# Side-chain replacements in a minibinder for GDP-mannose pyrophosphatase

The target was GDP-mannose pyrophosphatase from Caulobacter mirabilis.

Target sequence: MPVRTVHSGWLDLHLVTLTAPDGSTYERYVEDHGRAVAVLPYNPETRKALLVSLPRAAMLYAGGTAVLEAPAGIIEPGENAADCARRELVEEAGLEVETLEPAGATWMSPGTTTEQVTLFLAPYADRQRTGLGGGVEHENEHIVVHEVPLGDLAAVIDGEVPTDAKTRILVETLRRRRPELF

Starting binder: MSERERERERKLRGTKESIKVIKFIIKSALRNFQEAEDRGGDEYRIELGIRSLEQALDALKIVEKNLEEVLQ

Structure prediction before any mutation:
């Protein structure tokens, strides 16, 4: 399968040649920046979740500002998905959890990107909120943490404003597994 | 519809959606302040509320810029 790299940097952009059933060829763009995790922390006692918001270049380009997102990040070399999820929770949300609940994995947009996200739910208690979060300053991660009632979060997901895909999947997974918390 | 008209429509839709998100962020701040008050003070929750308000103000500046560009 012919591959031509158009750009190489923090992400790679490739032009890939495919063969149709009739033997003709055509090209598709592929963006590749690695694999990620996303984790939705939820407090079963208070019926709240922790979410983050930050400036997103794609949202700004499209005329928006931000959306609420589950904490998420890129898996680093030598790191497994669970370790990455715990690290991202500390960095982004200021949260140290004991348990990660597997919630599957998903391709984020298979028409354009190789990004695959491993998903977790994470029960927490208030005592485990040990820091302010906000991300890593030298990486320009200007992240703000929001503790949100699950009912309000469900209303956002059910509403008309487009929401983040990984966050919607995680909220719906929690709602399916623990409907009594909503 | 021309490219300029499509861009104008996109910015107006984005502004409308952004205002809903900004309201949610402000509610997040209010929730933190209310919880701090209920606890007789809570420096941690006060700081989170302040950060939420700062983010809401930054988002409003972007909304203002996008709206000005639409009105030109």
């Amino acid at each position: 399968m012919p591959v031509r790299t158009v750009h190489s940097g923090w992400l790679d952009l490739h032009l890939v040649t495919l063969t149709a059933p009739d033997g003709s060829t055509y090209e598709r763009y592929v963006e590749d920046h690695g694999r990620a995790v996303a984790v939705l922390p939820y407090n079963p006692e208070t019926r709240k979740a922790l979410l983050v918001s930050l400036p997103r270049a794609a949202m700004l380009y499209a005329g928006g500002t931000a959306v609420l997102e589950a904490p998420a990040g890129i898996i680093e070399p030598g790191e497994n998905a669970a370790d990455c999820a715990r690290r991202e929770l500390v960095e982004e949300a200021g949260l140290e959890v004991e348990t990660l609940e597997p919630a599957g994995a998903t391709w984020m947009s298979p028409g354009t990107t190789t990004e695959q996200v491993t998903l977790f739910l994470a029960p927490y208690a208030d005592r485990q909120r040990t820091g302010l979060g906000g991300g890593v300053e030298h990486e320009n991660e200007h992240i703000v943490v929001h503790e949100v009632p699950l009912g309000d979060l469900a209303a956002v997901i059910d509403g008309e404003v487009p929401t983040d895909a990984k966050t919607r999947i995680l909220v719906e997974t929690l709602r399916r597994r623990r409907p009594e918390l909503f | 519809m021309s490219e300029r008209e499509r861009e104008r429509e996109r910015k107006l839709r984005g502004t409308k959606e952004s205002i809903k998100v900004i309201k949610f962020i402000i509610k997040s701040a209010l929730r933190n302040f209310q919880e701090a008050e209920d606890r007789g003070g809570d420096e941690y929750r006060i700081e989170l509320g302040i950060r939420s308000l700062e983010q809401a103000l930054d988002a409003l500046k972007i909304v203002e810029k996008n709206l000005e560009e639409v009105l030109q």

Every structure and outcome described here was computed, and no affinity was measured.

## 1. Leu48Ser

The binder's Leu48, on helix 2, rested against Leu132 in a target loop. The Leu48Ser mutant was predicted to bind far worse than the starting design, which was kept. It could not be placed reliably on the target, so its contacts were unknown. Serine is short and polar, and probably could not supply the hydrophobic surface that leucine had.

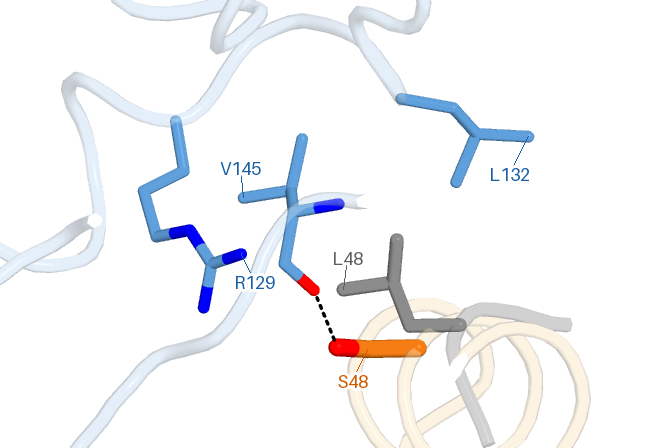
Leu48Ser is shown near target Arg129, Leu132 and Val145, with the old side chain gray, the new one orange and the target's residues blue. Here and below, any dashes link polar atoms that lie close in one sampled model; the description keeps to bonds found in a majority of the models.

## 2. Ser18Asp

On helix 1, the binder's Ser18 lay against target Thr65 and hydrogen-bonded to both its backbone and its side chain. Modelling Ser18Asp suggested much poorer binding, and the starting design stayed. No trustworthy bound arrangement emerged. A serine hydroxyl can donate a hydrogen bond, whereas aspartate normally only accepts them and is costly to bury, which may explain the loss.

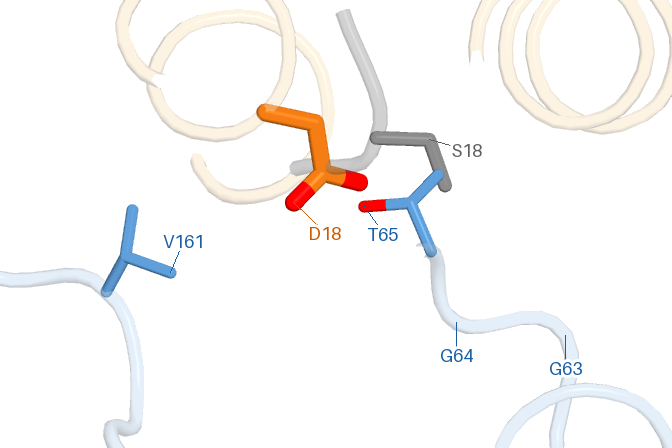
Ser18Asp is shown with target Gly63, Gly64, Thr65 and Val161.

## 3. Gly14Asp

Gly14, one turn earlier on the binder's helix 1, just grazed the target's Gly63 and Gly64. When Gly14Asp was introduced, predicted binding declined steeply, so it was discarded. The mutant's position on the target was again uncertain. Glycine probably let the helix approach this loop closely, leaving little room for a charged side chain.

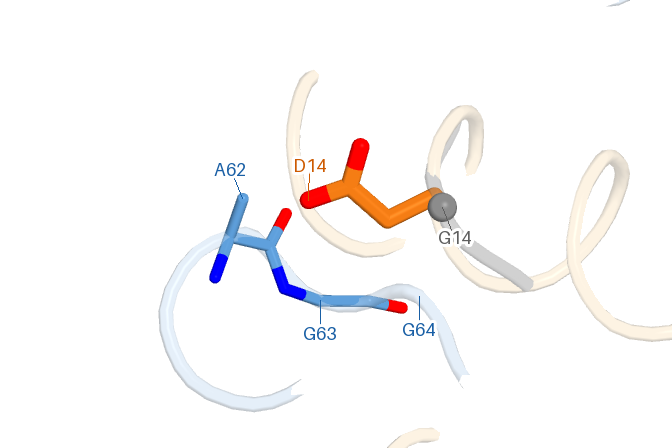
Gly14Asp, with the mutant overlaid on the earlier design's pose, is shown beside target Ala62, Gly63 and Gly64.

## 4. Asp58Tyr

The binder's Asp58, on helix 2, had no lasting contact with the target. According to the structural model, Asp58Tyr increased binding, and this mutant became the best design so far. The tyrosine reached target Pro55. Aromatic rings sit well against proline, so the gain plausibly came from giving an idle position a nonpolar contact.

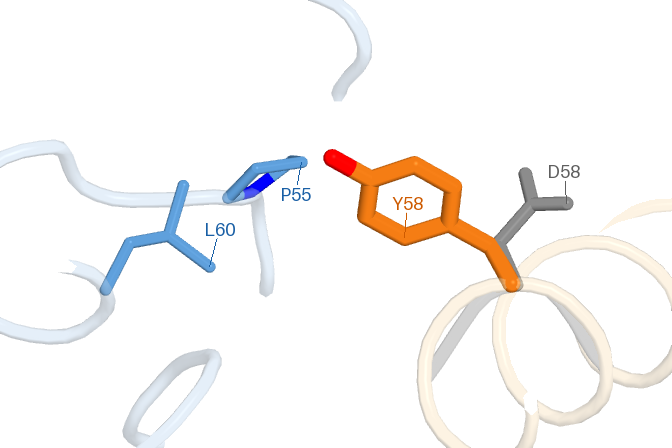
Asp58Tyr is shown with target Pro55 and Leu60.

## 5. Ser28Asn

Ser28, on the binder's helix 1, touched and hydrogen-bonded to His146 in a target strand. In predicted binding, Ser28Asn made the binder superior to the best design so far, and it was carried forward.

Asparagine instead bonded to the backbone of target Glu147 and leaned on Val148. Elsewhere, binder Glu17 and Lys20 gained contact with target Val161, binder Phe24 traded target His146 and Val161 for Asp152, and binder Val21 left target Pro162. The amide probably suited the strand's exposed backbone, though the resettling of the helix may also have helped.

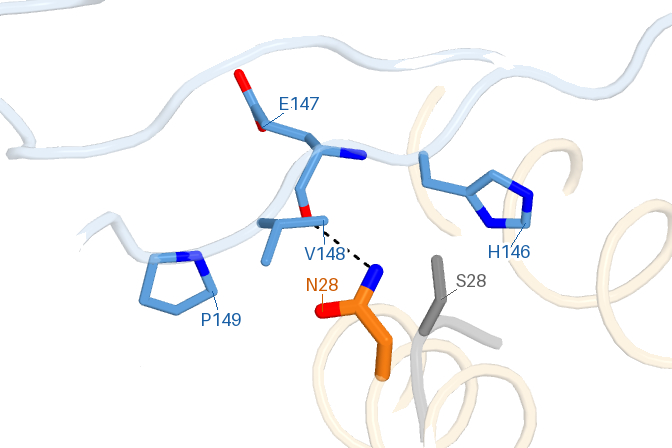
Ser28Asn is shown with target His146, Glu147, Val148 and Pro149.

## 6. Arg39Ser

The binder's Arg39, at the end of helix 1, had formed a salt bridge with target Asp126 in the starting design but now only brushed it. The Arg39Ser mutant was predicted to engage the target more strongly, and it became the best design so far. Serine made no persistent target contact, so the contacts did not explain the gain. The original salt bridge appeared dispensable.

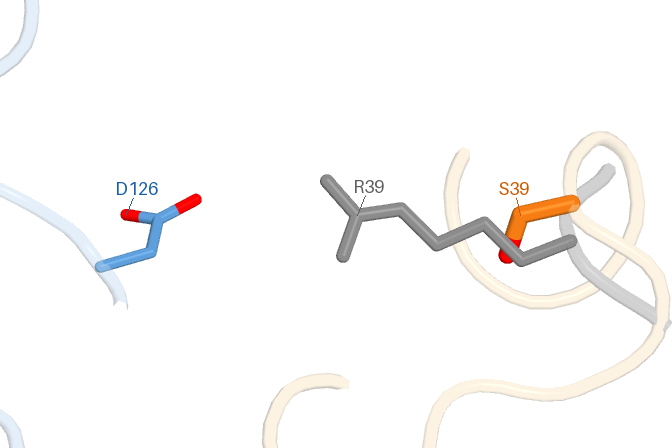
Arg39Ser is shown with target Asp126.

## 7. Arg31Gln

Arg31, on the binder's helix 1, lay against target Pro149 and formed a salt bridge with Asp152. Compared with the best design so far, Arg31Gln was predicted to bind worse and was dropped. Glutamine retained the Pro149 contact but, being neutral, could not form the salt bridge. The positive charge therefore seemed useful here.

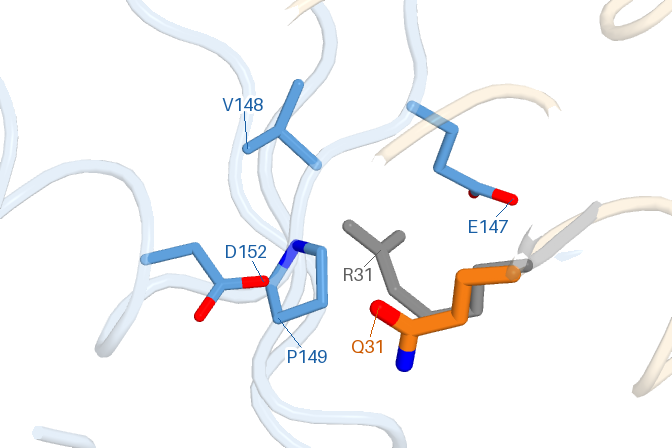
Arg31Gln is shown with target Glu147, Val148, Pro149 and Asp152.

## 8. Glu47Met

The binder's Glu47, on helix 2, touched target Leu132. Modelling Glu47Met suggested essentially unchanged binding, and the replacement was not kept. Methionine touched the same leucine. A more hydrophobic side chain apparently added little to what the nonpolar stem of glutamate already offered.

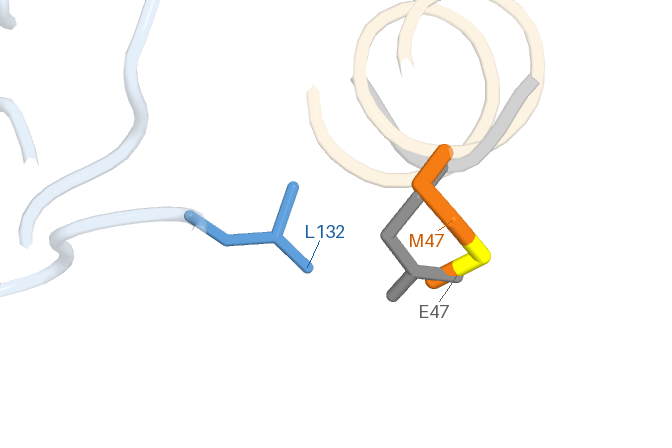
Glu47Met is shown with target Leu132.

## 9. Val21Trp

Val21, on the binder's helix 1, made only slight contact with target Ala66 and Val161. When Val21Trp was introduced into the best design so far, predicted binding held about steady, and valine stayed.

Tryptophan reached target Ser53, Ala66, Val67 and Leu68. However, binder Phe24 lost target Asp152, binder Asn28 lost target Val148, and binder Gln55 lost its hydrogen bond to the backbone of target Ser53. The bulky ring may have filled vacant space while displacing its neighbours, with the effects cancelling.

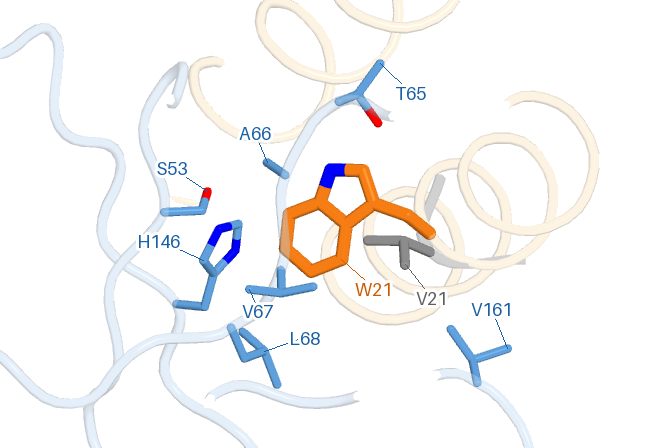
Val21Trp is shown with target Ser53, Thr65, Ala66, Val67, Leu68, His146 and Val161.

## 10. Arg51Lys

The binder's Arg51, on helix 2, rested on target Leu132. According to the structural model, Arg51Lys left binding largely unaffected, and it was not adopted. Lysine gave up the Leu132 contact and only skimmed target Val144. That contact was probably minor, although the importance of the positive charge, which both residues carry, remained untested.

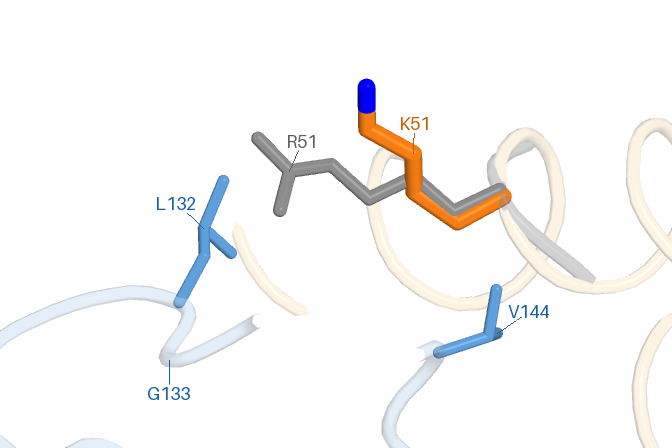
Arg51Lys is shown with target Leu132, Gly133 and Val144.

## 11. Ile25Met

Ile25, on the binder's helix 1, sat against target His146. In predicted binding, Ile25Met made the binder inferior to the best design so far, so isoleucine was retained.

Methionine only grazed target Ser53 and His146. Binder Tyr44 gained a hydrogen bond to target Arg129, but binder Glu17, Phe24 and Asn28 lost contact with target Val161, Asp152 and Val148, respectively. The compact, branched isoleucine probably seated the helix better than a flexible chain could.

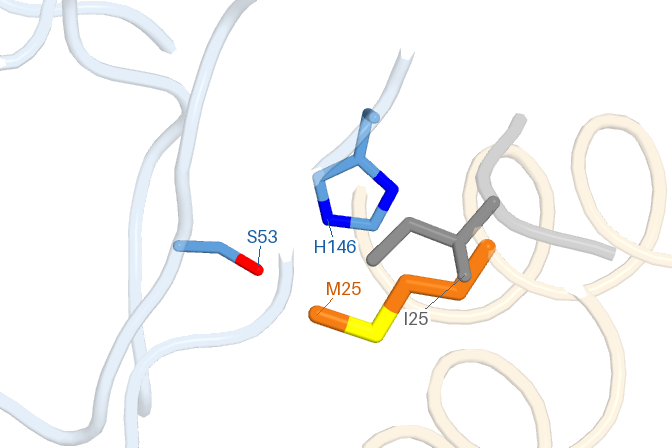
Ile25Met is shown with target Ser53 and His146.

## 12. Glu47Val

This mutant returned to the binder's Glu47 and its contact with target Leu132. With Glu47Val, predicted engagement with the target remained much the same, and glutamate stayed. Valine also touched Leu132, suggesting that this contact needed neither a long side chain nor a charge.

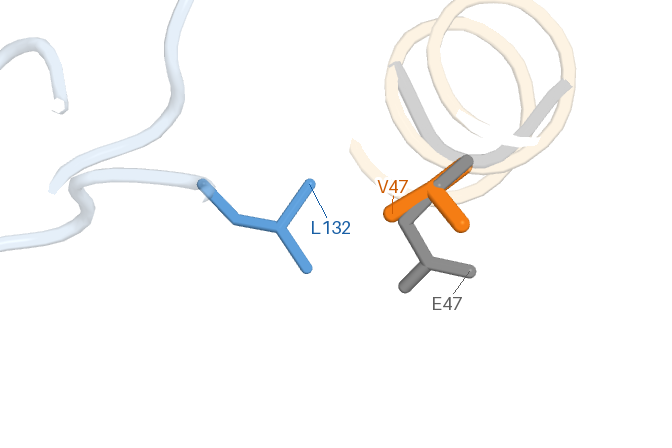
Glu47Val is shown with target Leu132.

## 13. Ile62Pro

The binder's Ile62, on helix 2, nestled against target Leu60 and Thr65. Against the best design so far, Ile62Pro came out worse in predicted binding and was set aside.

Proline kept Leu60 but lost Thr65. That target threonine also lost its contact with binder Ala59 and its side-chain hydrogen bond with binder Ser18. Proline lacks the backbone NH that a helix uses for hydrogen bonding, so a local distortion may have compounded the loss of isoleucine's reach.

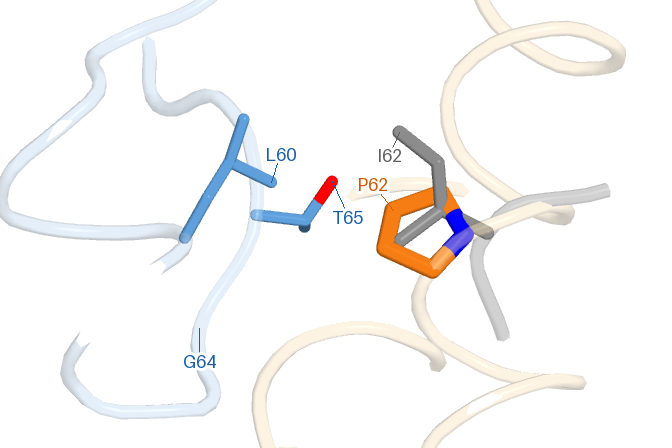
Ile62Pro is shown with target Leu60, Gly64 and Thr65.

## 14. Glu47Thr

The binder's Glu47, still lying against target Leu132, was next replaced by a small polar residue. Modelling Glu47Thr suggested no real change in binding, and it was not carried forward. Threonine maintained the contact. Since glutamate, methionine, valine and threonine all fared alike, this position probably lay at a tolerant edge of the interface.

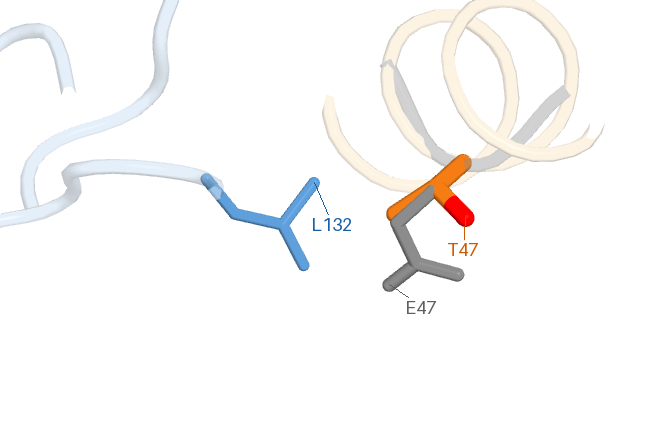
Glu47Thr is shown with target Leu132.

## 15. Tyr44Gln

Tyr44, near the start of the binder's helix 2, lay against target Arg129 and Leu132. When Tyr44Gln was introduced, predicted binding fell sharply, and the best design so far was unchanged.

Glutamine touched Leu132 but not Arg129, and binder Leu48 shifted from target Val145 to Leu132. A broad aromatic ring can lie against both an arginine and a leucine, and the slimmer amide probably could not brace this end of the interface in the same way.

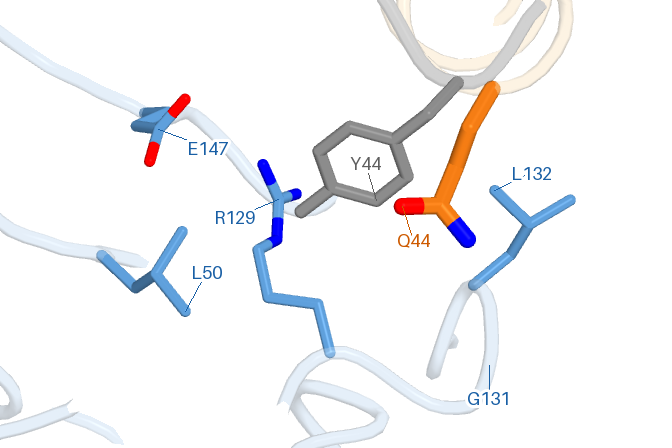
Tyr44Gln is shown with target Leu50, Arg129, Gly131, Leu132 and Glu147.

## 16. Asn28Gln

The binder's Asn28 hydrogen-bonded to the backbone of target Glu147 and touched Val148. According to the structural model, Asn28Gln decreased binding, so asparagine stayed.

Glutamine kept the Val148 contact but lost the hydrogen bond. Binder Glu17 and Lys20 left target Val161, binder Phe24 moved from target Asp152 back to Val161, and binder Val21 regained target Pro162, largely undoing the shifts seen with Ser28Asn. Binder Tyr44 also gained a hydrogen bond to target Arg129. Length seemed decisive at position 28, with serine too short for the Glu147 backbone and glutamine too long.

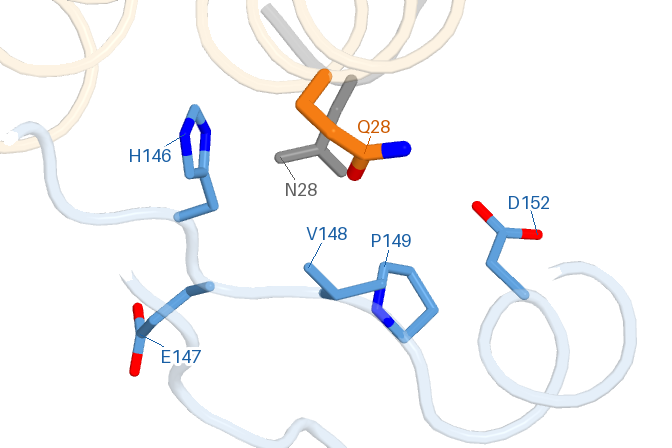
Asn28Gln is shown with target His146, Glu147, Val148, Pro149 and Asp152.

## 17. Val21Phe

The binder's Val21 still made only glancing contact with target Ala66 and Val161. In predicted binding, Val21Phe made the binder superior to the best design so far, and it was kept. Phenylalanine reached target Ser53, Ala66, Val67 and Leu68, as tryptophan had, but without the accompanying losses. The smaller ring probably filled the space without crowding its neighbours.

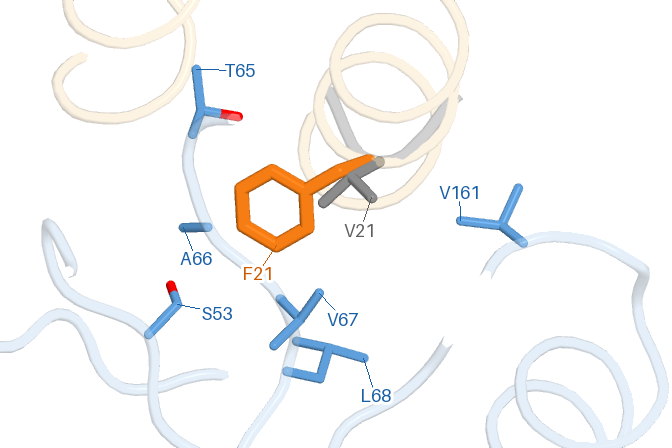
Val21Phe is shown with target Ser53, Thr65, Ala66, Val67, Leu68 and Val161.

## The resulting design

The best design overall carried Val21Phe/Ser28Asn/Arg39Ser/Asp58Tyr. It was predicted to bind far better than the starting design, and its interface was modelled with confidence.

Final binder: MSERERERERKLRGTKESIKFIKFIIKNALRNFQEAEDSGGDEYRIELGIRSLEQALYALKIVEKNLEEVLQ

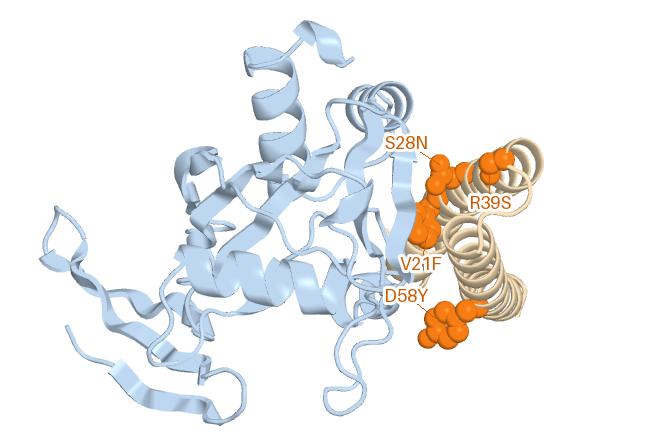
The whole final complex is shown with the target pale blue, the binder pale orange and the side chains that differ from the start as orange spheres.

## What this target wants from a binder

On the binder's helix 1, the predictions favored glycine at 14 and serine at 18, close against the target loop from Gly63 to Thr65. They favored phenylalanine at 21 beside target Ala66, Val67 and Leu68, isoleucine at 25 against target His146, and asparagine at 28 to reach the backbone of target Glu147. Arginine was preferred to glutamine at 31, although its salt bridge with target Asp152 was absent from the final model.

On helix 2, they favored tyrosine at 44 against target Arg129 and Leu132, leucine at 48 near target Leu132 and Val145, tyrosine at 58 on target Pro55, and isoleucine at 62 against target Leu60 and Thr65. Binder Phe24 and Gln55 also made extensive contacts but were never varied. Position 47 tolerated every replacement tried, 51 accepted lysine, and 39 did better with serine than arginine.

The largest predicted losses came from aspartate at binder positions 14 or 18, serine at 48 and glutamine at 44. Methionine at 25, glutamine at 28 and proline at 62 were also disfavored, and tryptophan at 21 brought no gain. Overall, the predictions favored side chains sized to their sites, since added length or bulk seemed to help only when neighbouring contacts survived.